# Designing an antibody Fv against a Bacteroidota HIT family protein

The target, a HIT family protein from Bacteroidota: MASIFTKIINGEIPSYKIAENDQYIAILDAFPLVEGHVLVIPKQEVDKIFDLDKETYSGLMDFAYDIAKAIEKAIPCLRVGVAVVGLEVPHVHVHLVPLNSMDDINFKNPKLQLDSTQMYVIAEKIKSSL

The starting Fv: VH: QVQLVQSGAEVKKPGASVKVSCKASGYTFTDLNIHWVRQAPGQGLEYMGWINPKNGRTNYAQKFQGRVTMTRDTSISTVYMEVRRLRSDDTAVYYCATGYYFIDVWGQGTLVTVSS VL: DIVMTQSPSSLSASVGDRVTITCRASQNVEIWLHWYQHEPGKAPKLLIYAASRLQGGVTSRFSGSGSGTDFTLTISTLQPEDFATYYCLQQFDSPRTFGGGTKVDIK

Predicted starting complex, target first:
Amino acid sequence: MASIFTKIINGEIPSYKIAENDQYIAILDAFPLVEGHVLVIPKQEVDKIFDLDKETYSGLMDFAYDIAKAIEKAIPCLRVGVAVVGLEVPHVHVHLVPLNSMDDINFKNPKLQLDSTQMYVIAEKIKSSL
Amino acid sequence: QVQLVQSGAEVKKPGASVKVSCKASGYTFTDLNIHWVRQAPGQGLEYMGWINPKNGRTNYAQKFQGRVTMTRDTSISTVYMEVRRLRSDDTAVYYCATGYYFIDVWGQGTLVTVSS
Amino acid sequence: DIVMTQSPSSLSASVGDRVTITCRASQNVEIWLHWYQHEPGKAPKLLIYAASRLQGGVTSRFSGSGSGTDFTLTISTLQPEDFATYYCLQQFDSPRTFGGGTKVDIK
Repeated sequence: MASIFTKIINGEIPSYKIAENDQYIAILDAFPLVEGHVLVIPKQEVDKIFDLDKETYSGLMDFAYDIAKAIEKAIPCLRVGVAVVGLEVPHVHVHLVPLNSMDDINFKNPKLQLDSTQMYVIAEKIKSSL
Repeated sequence: QVQLVQSGAEVKKPGASVKVSCKASGYTFTDLNIHWVRQAPGQGLEYMGWINPKNGRTNYAQKFQGRVTMTRDTSISTVYMEVRRLRSDDTAVYYCATGYYFIDVWGQGTLVTVSS
Repeated sequence: DIVMTQSPSSLSASVGDRVTITCRASQNVEIWLHWYQHEPGKAPKLLIYAASRLQGGVTSRFSGSGSGTDFTLTISTLQPEDFATYYCLQQFDSPRTFGGGTKVDIK
């Protein structure tokens, strides 16, 4: 019954980890819209973002802020877009998407086909900018 | 690039043990789990289990629980898979495999033949 | 364990044919279903991940669809190099389990 994100947090499914603390984790999206698409996820498994208590919600967004600054340094983009949707996976996750056009944050777009070498390099770039 | 290179083919008698190695390169060894899959002659792929090299935690499919042991040596980026009390129906090609999120990189396979 | 049932177990087809292979899970696996190609003497090769997503470097003749319990792999225009056995794999629950495989023979 654990979500895919809980399995990633527990080490059952390896991810391209950007950063982690006791309450939150940031990983590359497995199905990225663009290079540098990151998910910021609370370790607490809660379905809807506004069902989080305010302390956890605020800490989540503070953590996302630091990750977004690192993405902006590491990935050429006009800005980092922020979105919460959550209809496909019932575990809160904040999308951080490097934008160069409005269409870059269109969840109906085909996802990028990045190989493991490309994904590894992207993750290391963002980590180096933290 | 992520690569997995396995030890060479082995011929064993029933009752013996075999230990197959899988050496990883091209990434930080402790970042990915290593999976083992086998295929007996004329049969399909059979999932055996995984090991997390960071902490040594394992998960075995029930069929293999008690006969299979997976270990790692982080100093040489190598995982080992041992099958004990071999039977003729353990004759198979054994693969190690890995990947982020999904299995997408495979070792070349190791043929283990169990014959009297 | 989640049982993955593939059909057909084997098929023969001509070059240029459209080939459809199905995989049914005994329980809901959401989209955590992957397709592999396995040629004799080679390691398995990932074709489709997460039900419908084409792995990089894989020809677009392959496509996948489905979610939950029913999944399909389609080869739009069968080529001589597509002679192989195809396997689905679920990653939803431990242990991961393969389907029984579908052997595709080219006439």

The site centers on the target loop from Gly11 to Lys17, with the preceding helix, Leu28, Ala30, Phe31 and parts of the stretch from Lys111 to Tyr120. Numbering is sequential along each chain and follows no antibody scheme. Nothing here is measured: structures and binding effects are all computational predictions. Each design is compared with the parent sequence, meaning the best so far.

1. Q: What does light-chain Arg53Phe do in CDR-L2?

A: The design ranks higher and becomes the parent sequence. Arginine lies against target Phe31 and Lys111, bringing its positive charge near the lysine's. Phenylalanine keeps that packing, so the gain probably reflects relief of repulsion.

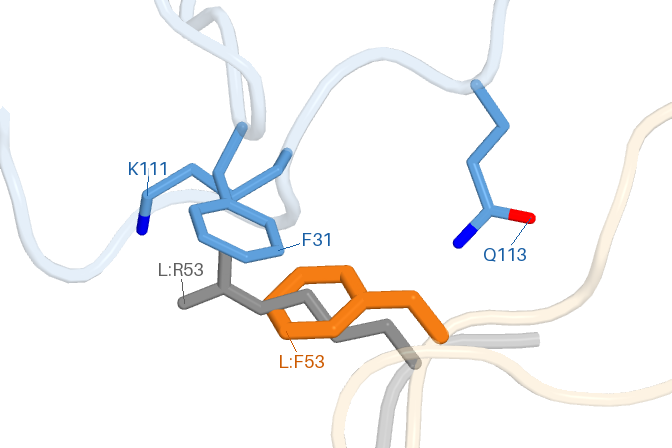
Light-chain Arg53Phe beside target Phe31, Lys111 and Gln113, with the old side chain gray, the new one orange and target residues blue. Here and below, any dashes link polar atoms that lie close in one sampled model; a bond that most other predictions lack is treated as absent in the text.

2. Q: How does heavy-chain Leu32Trp, in CDR-H1, fare?

A: It ranks far lower and is dropped. Leucine rests on target Pro14, whereas the tryptophan design cannot be placed reliably. The indole may be too bulky for this spot.

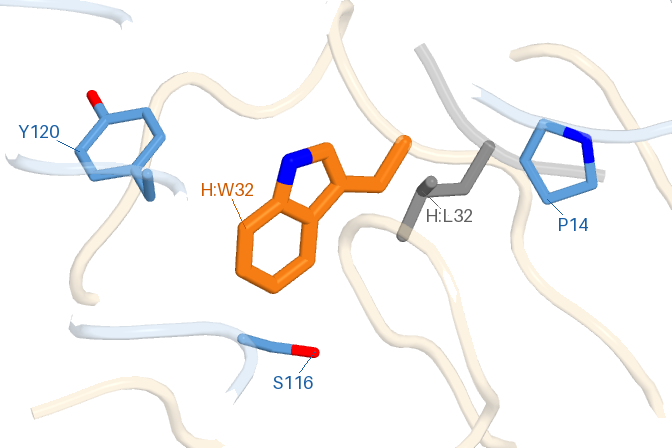
Heavy-chain Leu32Trp with target Pro14, Ser116 and Tyr120.

3. Q: What follows from heavy-chain Tyr101Phe in CDR-H3?

A: Predicted binding is far weaker, so tyrosine stays. It packs against target Ile8, Ser15, Tyr16 and Ala30, pairs backbone to backbone with Pro14, and hydrogen-bonds to the backbone of Tyr16 and Leu28. The variant yields no trustworthy complex, but since only the hydroxyl is removed, that group's bonding is likely important.

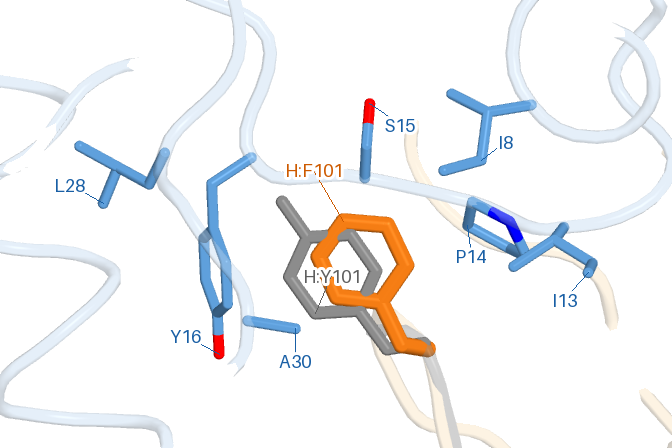
Heavy-chain Tyr101Phe, overlaid on the parent's pose, with target Ile8, Pro14, Tyr16, Leu28 and Ala30.

4. Q: What is the effect of heavy-chain Tyr100Phe, next door?

A: The change is predicted to be strongly deleterious and is discarded. Either ring lies on target Ser15 and Tyr16. Phenylalanine also reaches target Tyr120, as do heavy-chain Tyr27 and Thr28. However, heavy-chain Tyr101 loses its hydrogen bond to the target Tyr16 backbone, and the light chain loses contacts with target Met1 and Glu12. The Fv may shift at the expense of more valuable interactions.

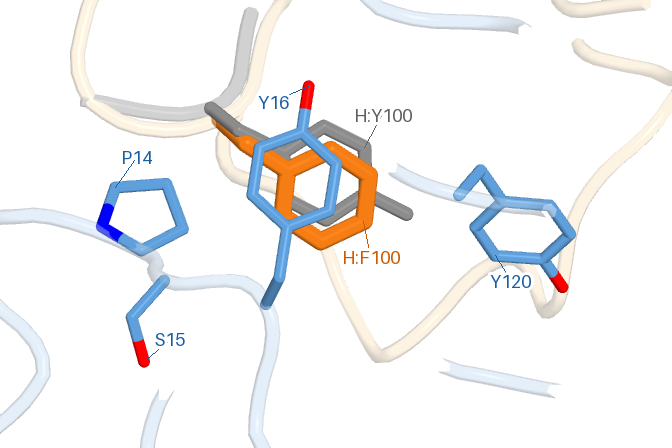
Heavy-chain Tyr100Phe with target Pro14, Ser15, Tyr16 and Tyr120.

5. Q: How does heavy-chain Trp50Arg + light-chain Ser94Gln compare with the parent sequence?

A: It ranks lower, and neither change is kept. In CDR-H2, tryptophan packs against target Glu12, while arginine finds no lasting partner despite its complementary charge. In CDR-L3, glutamine preserves serine's hydrogen bond to that glutamate. Heavy-chain Arg57 also lets go of the target Asn10 backbone. Lost tryptophan packing is a plausible cause, but neither change is tested alone.

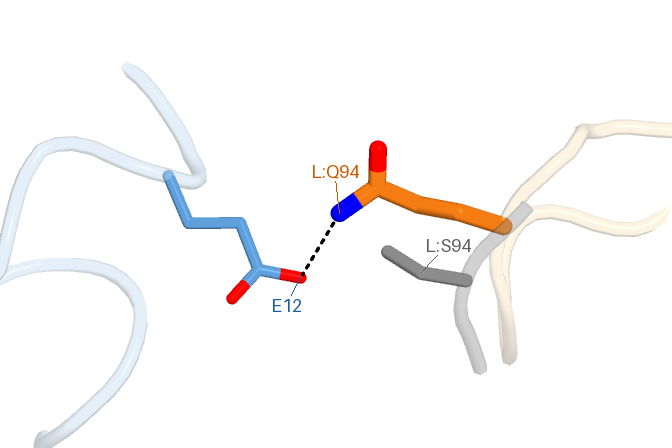
Light-chain Ser94Gln with target Glu12.

6. Q: And heavy-chain Asn55Asp + light-chain Ser94Asn?

A: Predicted binding is stronger, and both changes enter the parent sequence. Heavy-chain position 55, in CDR-H2, has no stable target contact before or after, and light-chain Asn94 bonds to target Glu12 as serine does. Elsewhere, heavy-chain Asn52 gains a hydrogen bond to the target Gly11 backbone, while light-chain Asp93 leaves target Met1. The benefit may be indirect and cannot be assigned to either change.

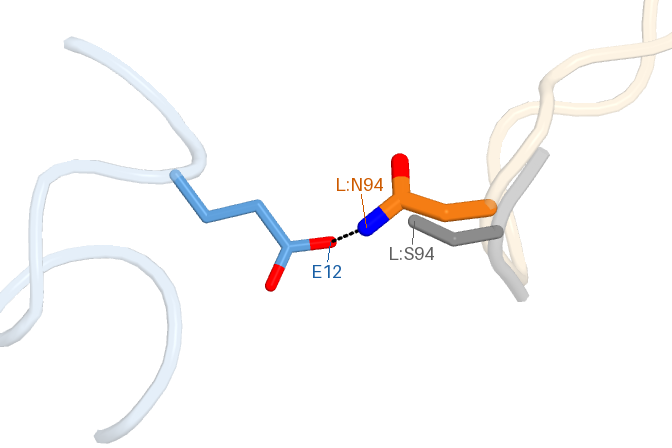
Light-chain Ser94Asn with target Glu12.

7. Q: What happens with heavy-chain Phe102Trp in CDR-H3?

A: It is predicted to be beneficial and is carried forward. Phenylalanine touches target Phe31 in the starting design but has no persistent contact in the parent sequence. Tryptophan settles against target Ala30 and Phe31, suggesting that its larger ring better reaches this hydrophobic patch.

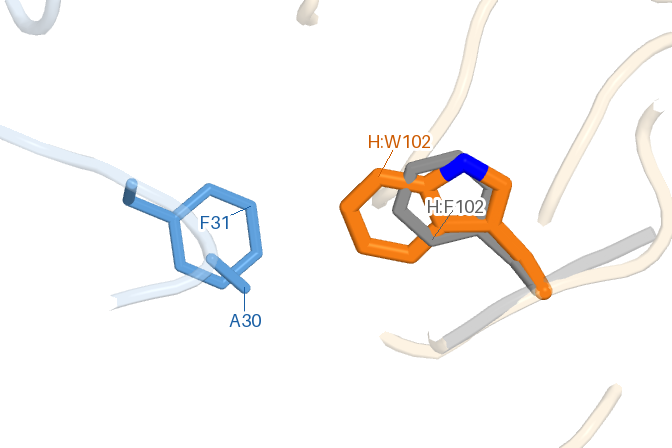
Heavy-chain Phe102Trp with target Ala30 and Phe31.

8. Q: Where does heavy-chain Asn52Thr, in CDR-H2, rank?

A: About level with the parent sequence, which stays. Asparagine hydrogen-bonds to the target Gly11 backbone, whereas the shorter threonine only grazes that residue. The bond seems to add little, which cautions against crediting it for design 6.

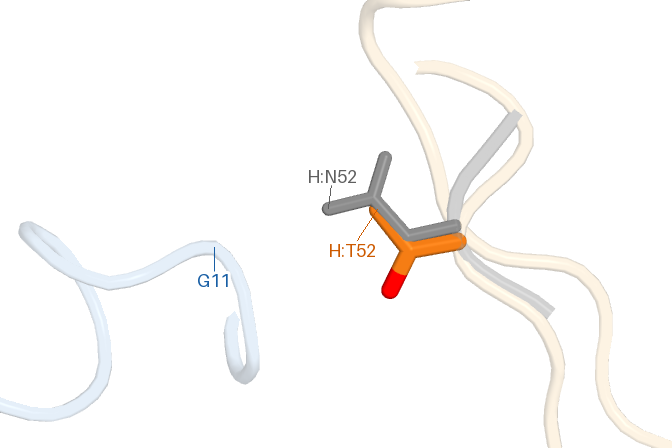
Heavy-chain Asn52Thr with target Gly11.

9. Q: What does heavy-chain Tyr100Phe do in the current parent sequence?

A: It ranks lower and is not kept. As in design 4, the ring stays on target Ser15 and Tyr16 and adds Tyr120, while heavy-chain Tyr101 loses its bond to the target Tyr16 backbone. This recurrence suggests that tyrosine at position 100 helps hold its neighbor in place.

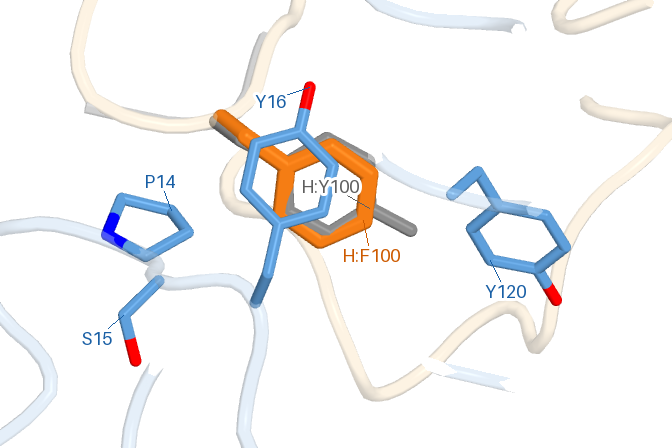
Heavy-chain Tyr100Phe with target Pro14, Ser15, Tyr16 and Tyr120.

10. Q: How does heavy-chain Gly99Tyr, in CDR-H3, affect the design?

A: Predicted binding is much weaker, and glycine remains. Both residues merely brush target Pro14, and heavy-chain Asn52 loses its bond to target Gly11. Given design 8, these contacts do not explain so large a drop. The loop may need glycine's small size or backbone freedom.

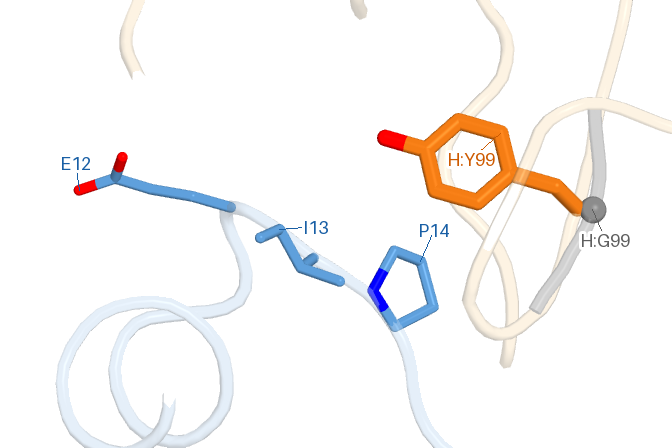
Heavy-chain Gly99Tyr with target Glu12, Ile13 and Pro14.

11. Q: What comes of heavy-chain Tyr100Gln?

A: The design ranks far lower and is set aside. Tyrosine lies on target Ser15 and Tyr16, but with glutamine no dependable binding geometry emerges. Together with the phenylalanine designs, this suggests that both ring and hydroxyl matter.

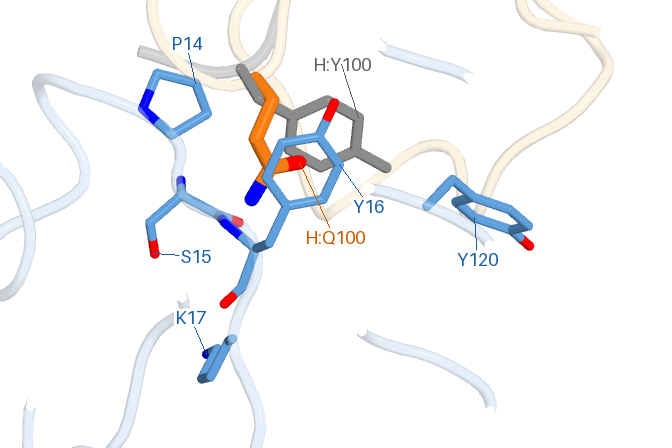
Heavy-chain Tyr100Gln, overlaid on the parent's pose, with target Pro14, Ser15, Tyr16, Lys17 and Tyr120.

12. Q: What is predicted for light-chain Arg96Phe in CDR-L3?

A: It is predicted to be deleterious, so arginine is retained. Either side chain only skims target Glu12 and Ile13. Target Lys7 gains packing from light-chain Phe92 and a salt bridge with light-chain Asp93, but heavy-chain Asn52 and Tyr101 lose their bonds to the backbone of target Gly11 and Tyr16, respectively. Gains on the helix apparently fail to offset losses along the loop.

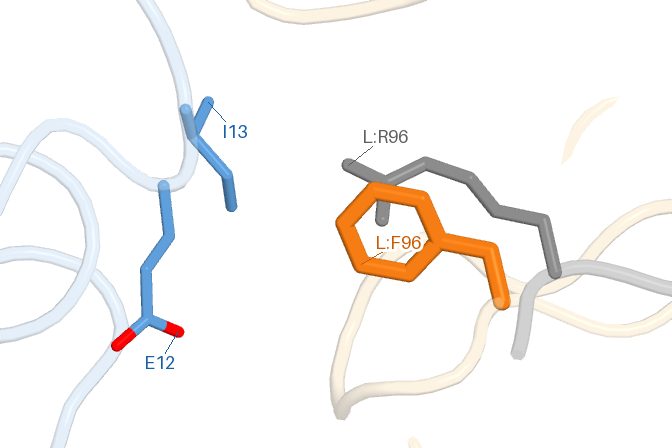
Light-chain Arg96Phe with target Glu12 and Ile13.

13. Q: How does light-chain Gly56Thr, in CDR-L2, perform?

A: It is predicted to be neutral and is not adopted. Glycine hardly reaches target Asp115, while threonine packs along target Gln113, Leu114 and Asp115. More contact here brings no evident benefit.

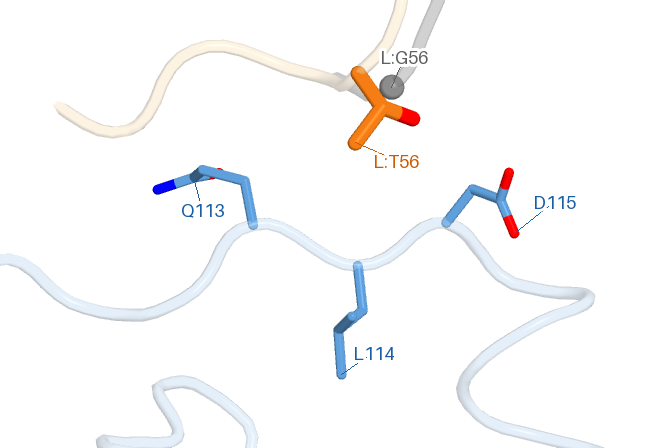
Light-chain Gly56Thr with target Gln113, Leu114 and Asp115.

14. Q: What about light-chain Leu54Pro, in the same loop?

A: Predicted binding is about the same, and the parent sequence stands. Proline sits against target Gln113, with which leucine makes only glancing contact. Again, added packing on this stretch seems to matter little.

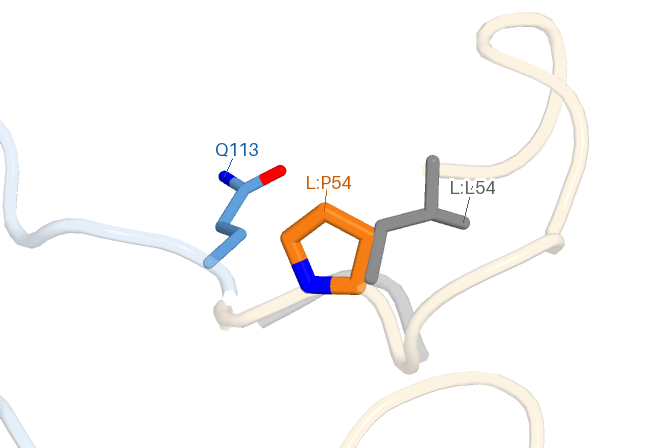
Light-chain Leu54Pro with target Gln113.

The best overall is design 7, which ranks far higher than the start and has a confidently predicted interface. It carries heavy-chain Asn55Asp + Phe102Trp and light-chain Arg53Phe + Ser94Asn.

Its sequence: VH: QVQLVQSGAEVKKPGASVKVSCKASGYTFTDLNIHWVRQAPGQGLEYMGWINPKDGRTNYAQKFQGRVTMTRDTSISTVYMEVRRLRSDDTAVYYCATGYYWIDVWGQGTLVTVSS VL: DIVMTQSPSSLSASVGDRVTITCRASQNVEIWLHWYQHEPGKAPKLLIYAASFLQGGVTSRFSGSGSGTDFTLTISTLQPEDFATYYCLQQFDNPRTFGGGTKVDIK

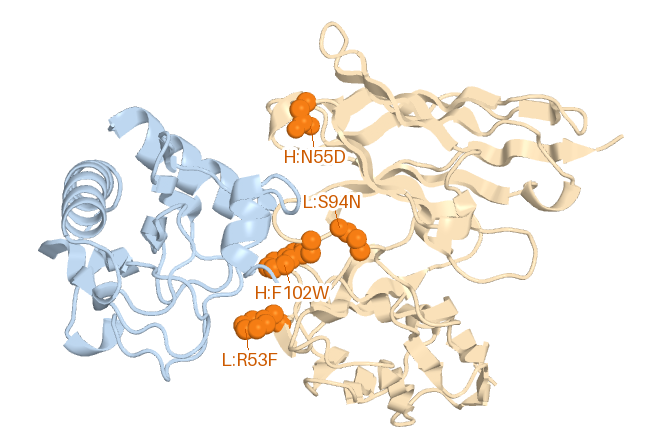
The whole final complex, with the target pale blue, the binder pale orange and side chains that differ from the start as orange spheres.

The predictions favor a binder that grips the target loop around Pro14, Ser15 and Tyr16 with tyrosines at heavy-chain 100 and 101, hydroxyls intact. Heavy-chain Leu32, Asn33 and Trp50 also contact this loop. Around target Phe31 they favor aromatic side chains: tryptophan at heavy-chain 102 and an uncharged phenylalanine at light-chain 53, alongside the existing light-chain Trp32 and Tyr49. Heavy-chain Asp55 and light-chain Asn94 are supported only as a pair.

They disfavor large rings at heavy-chain 32 and 99, phenylalanine in place of light-chain Arg96, and positive charge beside target Lys111. Extra packing along target Gln113 to Asp115 appears optional, and new contacts look like a poor trade when they cost the bond between heavy-chain Tyr101 and the target Tyr16 backbone.